Changes to a nanobody against an archaeal PqqD family protein

The target, an archaeal PqqD family protein: MELEKLYKKGNVARAEDGSLLLVNDDKVAYSVNEVVIMIWDVCNGISFKELVNVIASSSGEDTAQLKPALEGLINEMVEAKLIEIR

The starting nanobody, a VHH of 118 residues: EVQLVESGGGLVQPGGSLRLSCTASGMIFILSEMGWYRQAPGNQRELAATILFPDSTYYADSVKGRFTISRDKNTVYLQMNSLKPEDTAVYYCHLEAIGGLSRPVSYWGQGTQVTVSS

Modelled complex:
């Protein structure tokens, strides 16, 4: 994961009730908030290490505390076909 | 369990200023959106301001230019300047955390009263 690059997949959409969705290429929709969308959106050819650094700089959070949370979320997005590792 | 503790409300004259604060306890604030909603008597609760990171803020048109939201880790602040009587409301701290890809979770404070009157 640390040497590989992360590429976002799918699109942002809104449900009829106004809630935010990420929709993968298989048309499976996931209900998300703006934090998840922001993290997904920065994945455009960056490594996991670069992702952690970007989020840490933006949030002011310690990278040691942030890294396991982001790893868990990225793994879920890969399983959901919302992020591709290349 | 997440708890939100608010402070800073009160009575102020028109044109005055107040600073609200809200501290989140618990471990889920790390990847969260925090903000302030307000509710005047007889009205629906409405968004006033939200913040994801220091550079990602949103303000309702009715408060833009007068209110400033900021965040220091698990504490969010709302600096309210040039207050008007129509800003009188109960202000609620709100936190929306990711609980997983498909499980956003909302938390609300108990509210703090802001009263702007002569």
């Amino acid at each position: 994961m640390e040497l590989e690059k992360l590429y976002k997949k799918g699109n942002v959409a809104r449900a009829e009730d106004g809630s935010l969705l990420l929709v993968n290429d298989d048309k499976v929709a996931y209900s998300v908030n703006e934090v998840v969308i922001m993290i997904w959106d920065v994945c455009n050819g960056i490594s996991f290490k670069e992702l952690v650094n970007v989020i840490a700089s933006s949030s002011g959070e310690d990278t040691a505390q942030l890294k396991p949370a982001l790893e868990g979320l990225i793994n879920e997005m890969v399983e959901a076909k919302l992020i591709e590792i290349r | 369990e997440v708890q939100l503790v608010e402070s800073g409300g009160g009575l102020v004259q028109p044109g005055g200023s107040l600073r609200l604060s809200c501290t989140a306890s618990g471990m889920i604030f790390i990847l969260s959106e925090m903000g302030w909603y307000r509710q005047a008597p007889g009205n629906q609760r409405e968004l006033a301001a939200t913040i994801l990171f220091p550079d990602s803020t949103y303000y309702a048109d009715s408060v833009k230019g007068r209110f400033t939201i900021s965040r220091d880790k698990n504490t969010v602040y709302l600096q309210m300047n040039s207050l008007k009587p129509e800003d009188t409301a109960v202000y609620y701290c709100h936190l929306e955390a990711i609980g997983g890809l498909s499980r956003p979770v909302s938390y609300w404070g108990q509210g703090t009263q802001v009263t702007v009157s002569s």

The target site was largely helical, comprising Glu34 to Ile39, Ile55 to Ser59 and Gln65 to Ala80, bordered by strand residues Arg14, Tyr30 and Ser31 and by loop residues including Asn33 and Glu61. Numbering is sequential along each chain and follows no antibody scheme. All structures and outcomes here are model predictions, untested by experiment. Each step changed the incumbent, the best binder so far, beginning with a starting nanobody that could not be placed confidently on the target.

1. Ser32→Asn/Ile98→Val/Arg103→Ile scored below the starting design. CDR1 gained an amide, while CDR3 lost a methyl group and a positive charge. Neither molecule had a reliable binding mode, so there were no contacts to explain the difference.

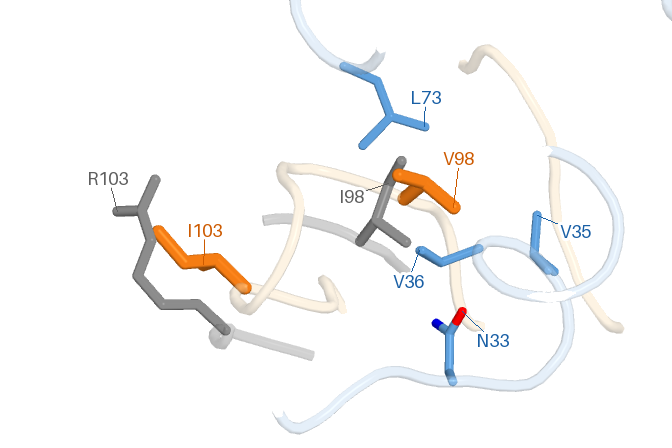
Ile98→Val and Arg103→Ile with target Asn33, Val35, Val36 and Leu73; old side chains are gray, new ones orange and target residues blue. Throughout, dashed lines are the polar contacts of just the one model drawn; the text counts only contacts that most of the models share.

2. With Glu96→Tyr/Gly100→Thr/Arg103→Phe, predicted affinity fell. Two charged CDR3 residues became aromatic and a flexible glycine became β-branched. The placement stayed uncertain, and no single change could be blamed.

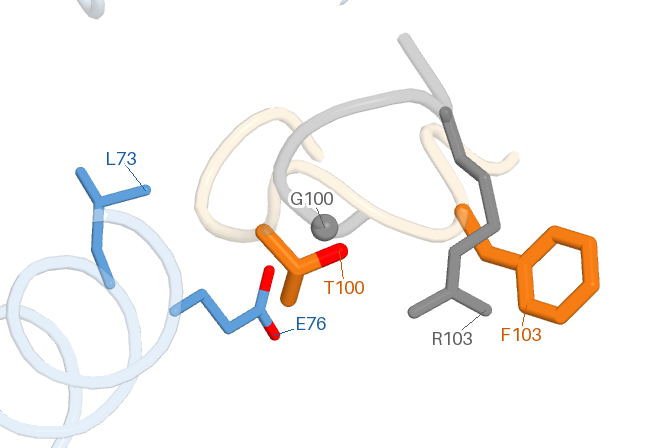
Gly100→Thr and Arg103→Phe with target Leu73 and Glu76.

3. Ile30→Glu/Gly100→Arg/Leu101→His gave a poorer predicted binder. It made CDR1 and CDR3 more polar, removing aliphatic side chains that might have been buried, but without a dependable complex that explanation remained a guess.

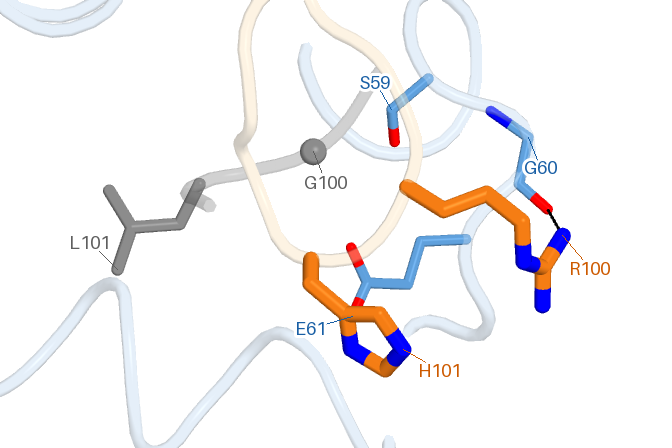
Leu101→His and Gly100→Arg with target Ser59, Gly60 and Glu61, the old binder overlaid on the new pose.

4. Phe53→Arg/Leu101→Met/Arg103→Thr scored below the incumbent, still the starting design. CDR2 traded an aromatic ring for a charge, and CDR3 took a more flexible hydrophobe and lost its arginine. Again no trustworthy contacts emerged.

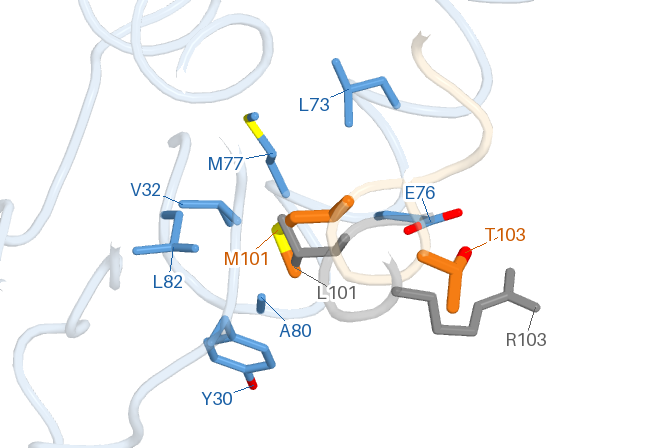
Leu101→Met and Arg103→Thr with target Tyr30, Glu76, Met77 and Leu82.

5. After Pro54→Val/Ile98→Val, the modelled interface improved, and this design became the incumbent. The nanobody now had a defined position, with Val54 of CDR2 against target Met38 and Ser58, and Val98 of CDR3 against target Val35 and Val36. Compact hydrophobic side chains plausibly suited these helical surfaces, and losing proline may have relaxed CDR2. Ile98→Val had also appeared in step 1, but neither change was tested alone.

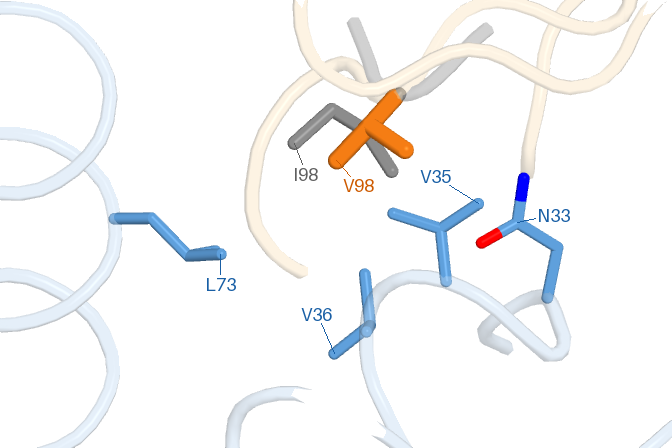
Ile98→Val with target Asn33, Val35, Val36 and Leu73.

6. Leu101→Ile left predicted affinity about level, and leucine stayed. This CDR3 residue had lain against target Tyr30, Glu76, Met77 and Leu82, with a backbone hydrogen bond to Glu76. Isoleucine retained all but the Leu82 contact, suggesting that the patch accepted either shape of aliphatic side chain.

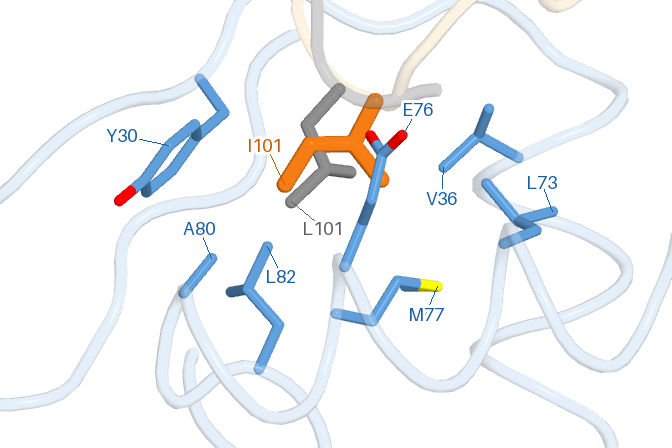
Leu101→Ile with target Tyr30, Glu76, Met77 and Leu82.

7. Leu31→Asn/Leu101→Ile scored far below the incumbent. The binding mode was no longer reliable. Since Leu101→Ile alone had been neutral, the likely cause was at CDR1 position 31, where leucine had nestled against target Ile39, Ala69 and Leu70. An amide there would give up water without finding polar side chains to pair with.

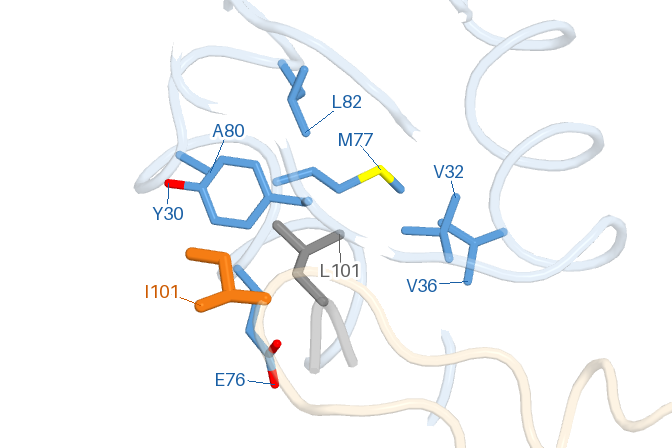
Leu101→Ile with target Tyr30, Glu76 and Met77, the variant overlaid on the earlier pose.

8. Asp55→Gly/Ser56→Thr/Ser102→Thr produced a much better predicted binder, and all three changes were carried forward. In CDR2, Asp55 had only grazed target Ser58, and neither Gly55 nor Thr56 made a lasting contact. In CDR3, Ser102 had brushed target Ser31, whereas Thr102 rested on target Tyr30. Binder Leu52, Val98 and Leu101 picked up target Val35, Leu73 and Val32, respectively, although Leu101 lost Met77. Binder Glu33 also ceased to crowd the like-charged target Glu34. Better seating and less repulsion may explain the gain, but the credit could not be divided.

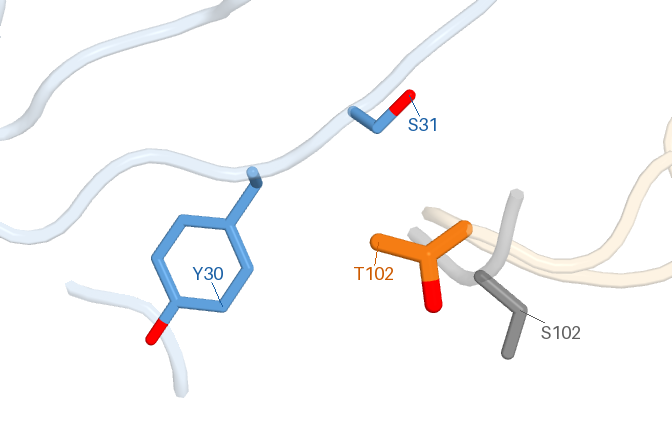
Ser102→Thr with target Tyr30 and Ser31.

9. On Leu31→Asn/Leu52→Ser/Arg103→Gly, the modelled interface deteriorated sharply. No convincing placement survived. The variant had given up Leu31 on its hydrophobic patch, CDR2 Leu52 against target Glu34 and Val35, and the salt bridge from CDR3 Arg103 to target Glu76. The result agreed with step 7, though any of these losses could have contributed.

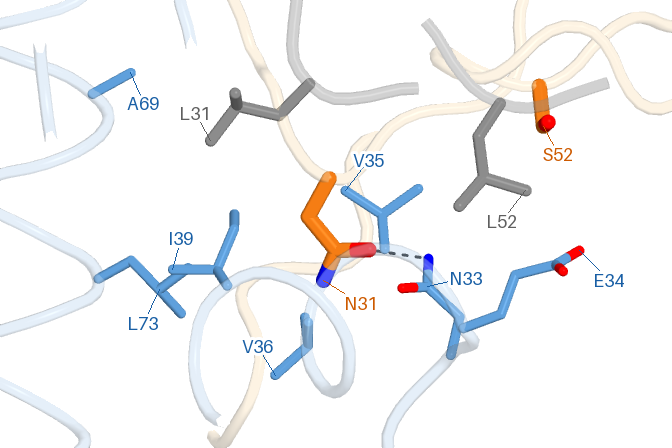
Leu31→Asn and Leu52→Ser with target Glu34, Val35, Ile39 and Ala69.

10. Arg103→Asp lowered predicted affinity. Arginine had formed the salt bridge with target Glu76, and aspartate found no stable partner. A short acidic side chain cannot pair with that carboxylate, so this single change argued for a positive charge here.

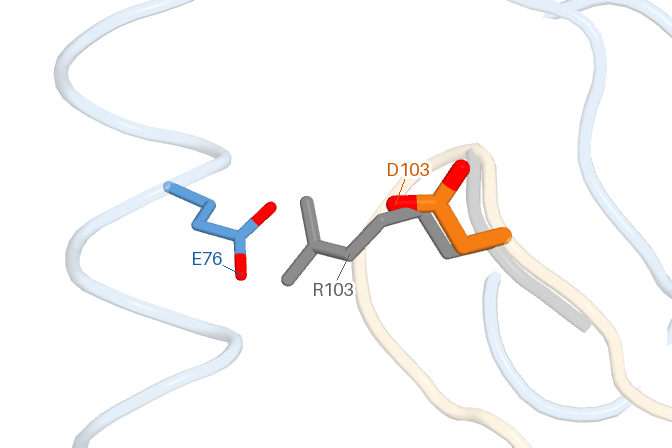
Arg103→Asp with target Glu76.

11. Pro104→Ser scored above the incumbent and replaced it. The CDR3 proline had just reached target Asn33, and serine made no persistent contact, so the benefit was probably indirect, perhaps through a freer backbone. Binder Glu33 gained a hydrogen bond to target Asn33, Val98 settled against that same residue, and Leu101 recovered target Met77. In exchange, binder Leu31 lost target Leu70, and Val98 lost target Val36 and Leu73.

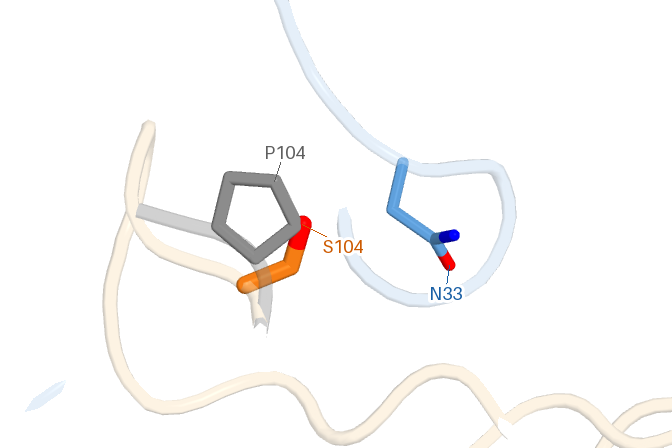
Pro104→Ser with target Asn33.

12. Tyr58→Lys/Gly100→Thr made a poorer predicted binder. Tyr58 of CDR2 had leaned on target Glu34 and hydrogen-bonded to it, whereas lysine sat near the positive target Arg14. Gly100 had skimmed target Val36, Leu73 and Glu76, and threonine only skimmed the latter two. Binder Val98 and Leu101 gained some packing, but the Glu33 hydrogen bond and the contact of Leu52 with target Val35 disappeared. Either change could have been responsible.

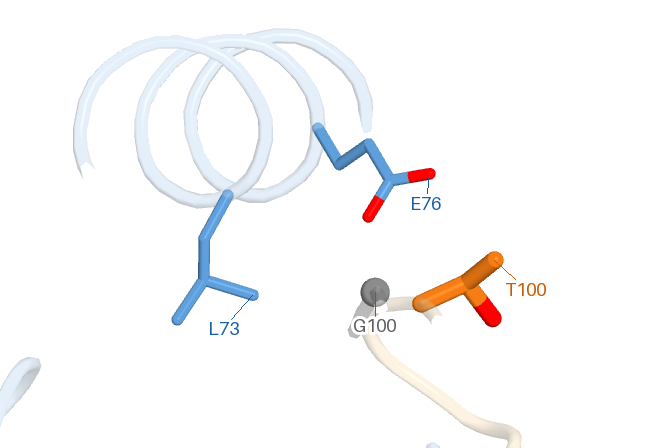
Gly100→Thr with target Leu73 and Glu76.

13. With Gly100→Phe, predicted affinity fell steeply. The complex could no longer be modelled with confidence. Glycine had lain just off target Val36, Leu73 and Glu76, and presumably either there was no room for a ring or CDR3 needed a backbone conformation that favors glycine. Both readings fitted the threonine result in step 12.

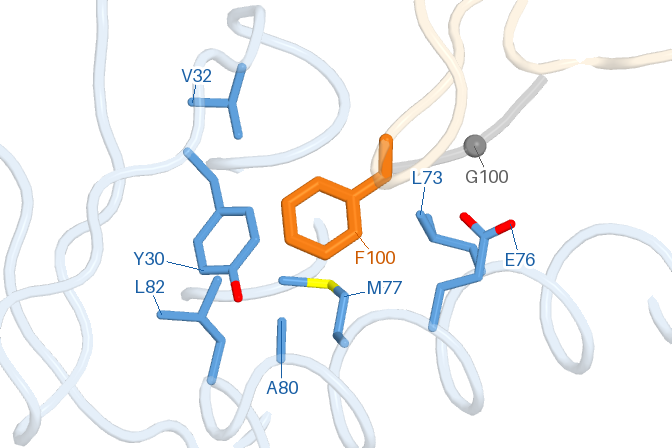
Gly100→Phe with target Leu73, Glu76 and Met77.

14. Ile30→Phe/Leu52→Pro was a far poorer predicted binder. Ile30 of CDR1 had contacted target Glu61, Gln65 and Leu66. In a shifted pose, Phe30 instead met target Val35, Ile39, Ile55 and Ser59, with a backbone hydrogen bond to Glu61. Leu52 had covered target Glu34, Val35 and Met38, but proline scarcely reached Glu34. Binder Ile28 and Phe29 found new partners, while Leu31 left its patch and Glu33 lost its hydrogen bond. The new contacts apparently did not compensate for those displaced.

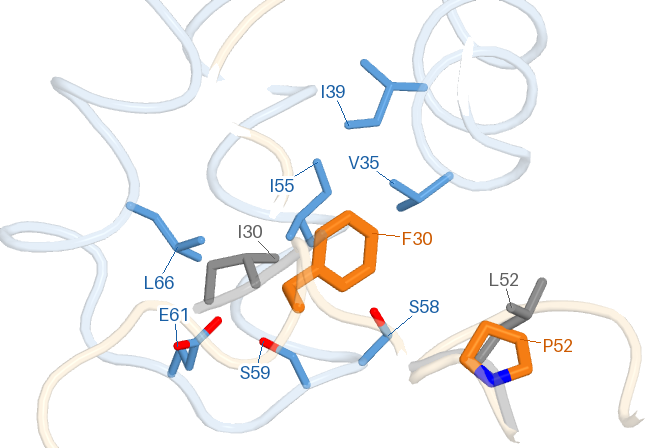
Ile30→Phe and Leu52→Pro with target Val35, Ile39, Ile55 and Glu61, the old binder overlaid on the new pose.

15. Under Ser32→Glu/Val98→Trp, the modelled interface deteriorated greatly. Ser32 of CDR1 had lightly touched target Val35, whereas glutamate brought a negative charge close to target Glu61. Trp98 lay on target Val36 in place of valine's partners Asn33 and Val35, and binder Glu33 again lost its hydrogen bond. Repulsion and excess bulk were both plausible causes.

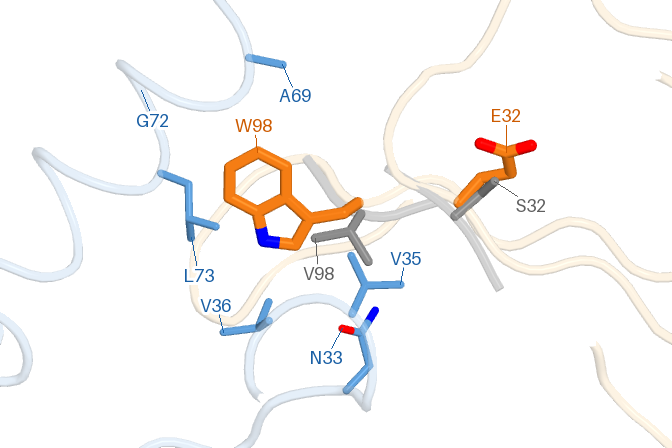
Val98→Trp and Ser32→Glu with target Asn33, Val35 and Val36.

16. Tyr58→Trp/Glu96→Thr/Leu101→Gly scored far below the incumbent. The binder's position became uncertain. Tyr58 had hydrogen-bonded to target Glu34, and CDR3 Glu96 to target Asn33, while Leu101 had packed among target Tyr30, Val32, Met77 and Leu82. Removing that leucine side chain seemed especially costly, though it was not tested separately.

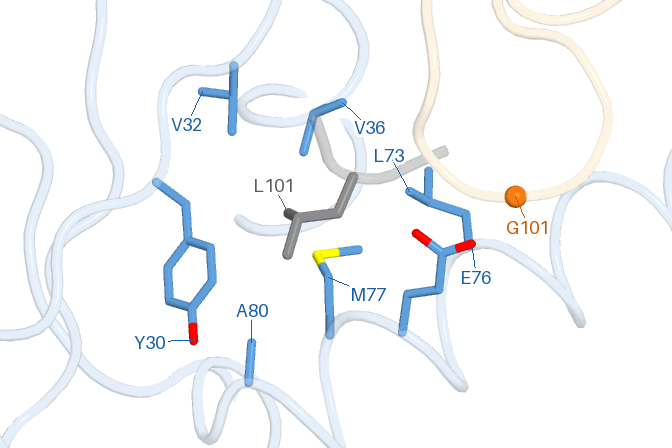
Leu101→Gly with target Tyr30, Val32 and Met77, the variant overlaid on the earlier pose.

17. Predicted affinity after Leu31→Tyr/Glu33→Tyr/Gly100→Ile fell a long way. No reliable complex remained. Larger side chains had replaced Leu31 against target Ile39 and Ala69, CDR1 Glu33 at target Asn33, and the CDR3 glycine. Step 13 made Ile100 a suspect, but the tyrosines could also have crowded the interface.

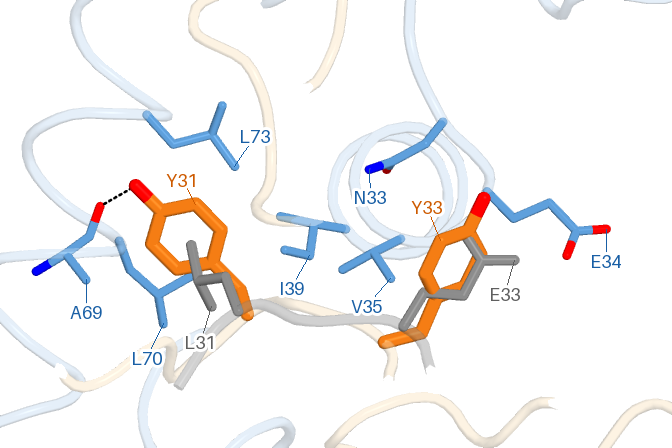
Leu31→Tyr and Glu33→Tyr with target Asn33, Ile39 and Ala69.

18. Glu33→Ser scored about even with the incumbent, which was retained. Serine hydrogen-bonded to target Asn33 just as glutamate had, suggesting that this CDR1 position needed a polar partner more than a charge.

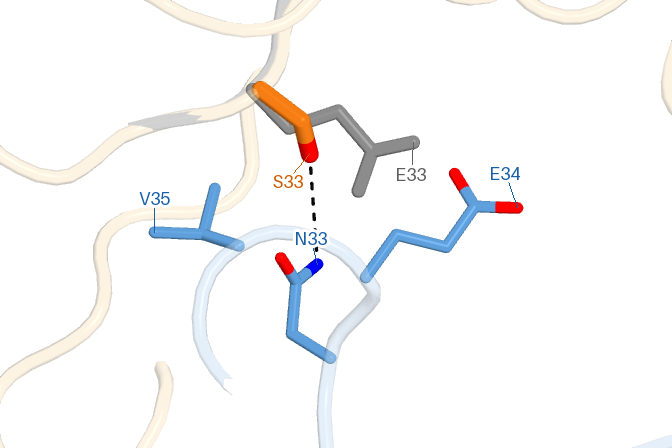
Glu33→Ser with target Asn33, Glu34 and Val35.

19. With Phe29→Ser/Tyr58→Lys/Gly99→Leu, predicted affinity rose, and the design became the incumbent. Neither position 29 in CDR1 nor 99 in CDR3 engaged the target steadily, before or after. Lys58 again gave up tyrosine's contacts with target Glu34 and approached target Arg14, so the changed residues' own contacts did not explain the gain. Elsewhere, framework Lys73 acquired a salt bridge to target Glu61, and binder Leu101 packed against target Glu76. Tyr58 was evidently dispensable here, which shifted suspicion for step 12 toward Gly100→Thr without showing that lysine helped.

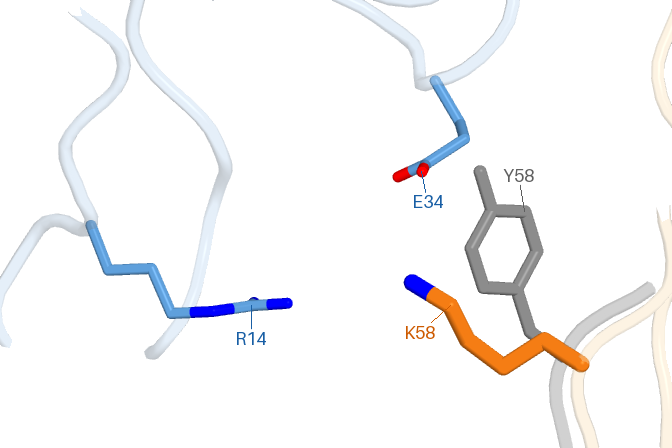
Tyr58→Lys with target Arg14 and Glu34.

The best design overall was that of step 19: EVQLVESGGGLVQPGGSLRLSCTASGMISILSEMGWYRQAPGNQRELAATILFVGTTKYADSVKGRFTISRDKNTVYLQMNSLKPEDTAVYYCHLEAVLGLTRSVSYWGQGTQVTVSS

It carried Phe29→Ser/Pro54→Val/Asp55→Gly/Ser56→Thr/Tyr58→Lys/Ile98→Val/Gly99→Leu/Ser102→Thr/Pro104→Ser. It was a far better predicted binder than the start and had a confidently modelled interface.

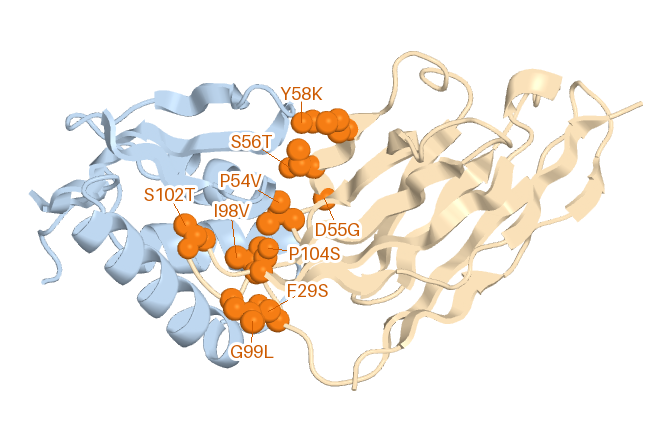
The final complex, target pale blue and binder pale orange, with side chains that differ from the start as orange spheres.

For this target, the predictions favored hydrophobic side chains from all three CDRs. In CDR1, binder Ile30 met target Gln65 and Leu66, and Leu31 met target Ile39 and Ala69. In CDR2, Leu52, Phe53 and Val54 covered the surface around target Val35, Met38 and Ile55. In CDR3, a compact Val98 sat on target Asn33 and Val35, and Thr102 on target Tyr30. Position 101 took leucine or isoleucine against target Tyr30 and Met77, with its backbone bonded to Glu76.

Around this packing, the models favored positive charges facing the target's acids, with binder Arg103 at Glu76 and Lys73 at Glu61. Target Asn33 had hydrogen-bonding partners in binder Glu96 and position 33, where glutamate or serine served. Glycine was preferred at 100, and serine over proline at 104.

The clearest things to avoid were bulk at binder position 100, an acid at 103 and asparagine at 31. An acid at 32, tryptophan at 98, serine or proline at 52 and glycine at 101 appeared only in combinations that were predicted to bind far worse, so those warnings were less certain.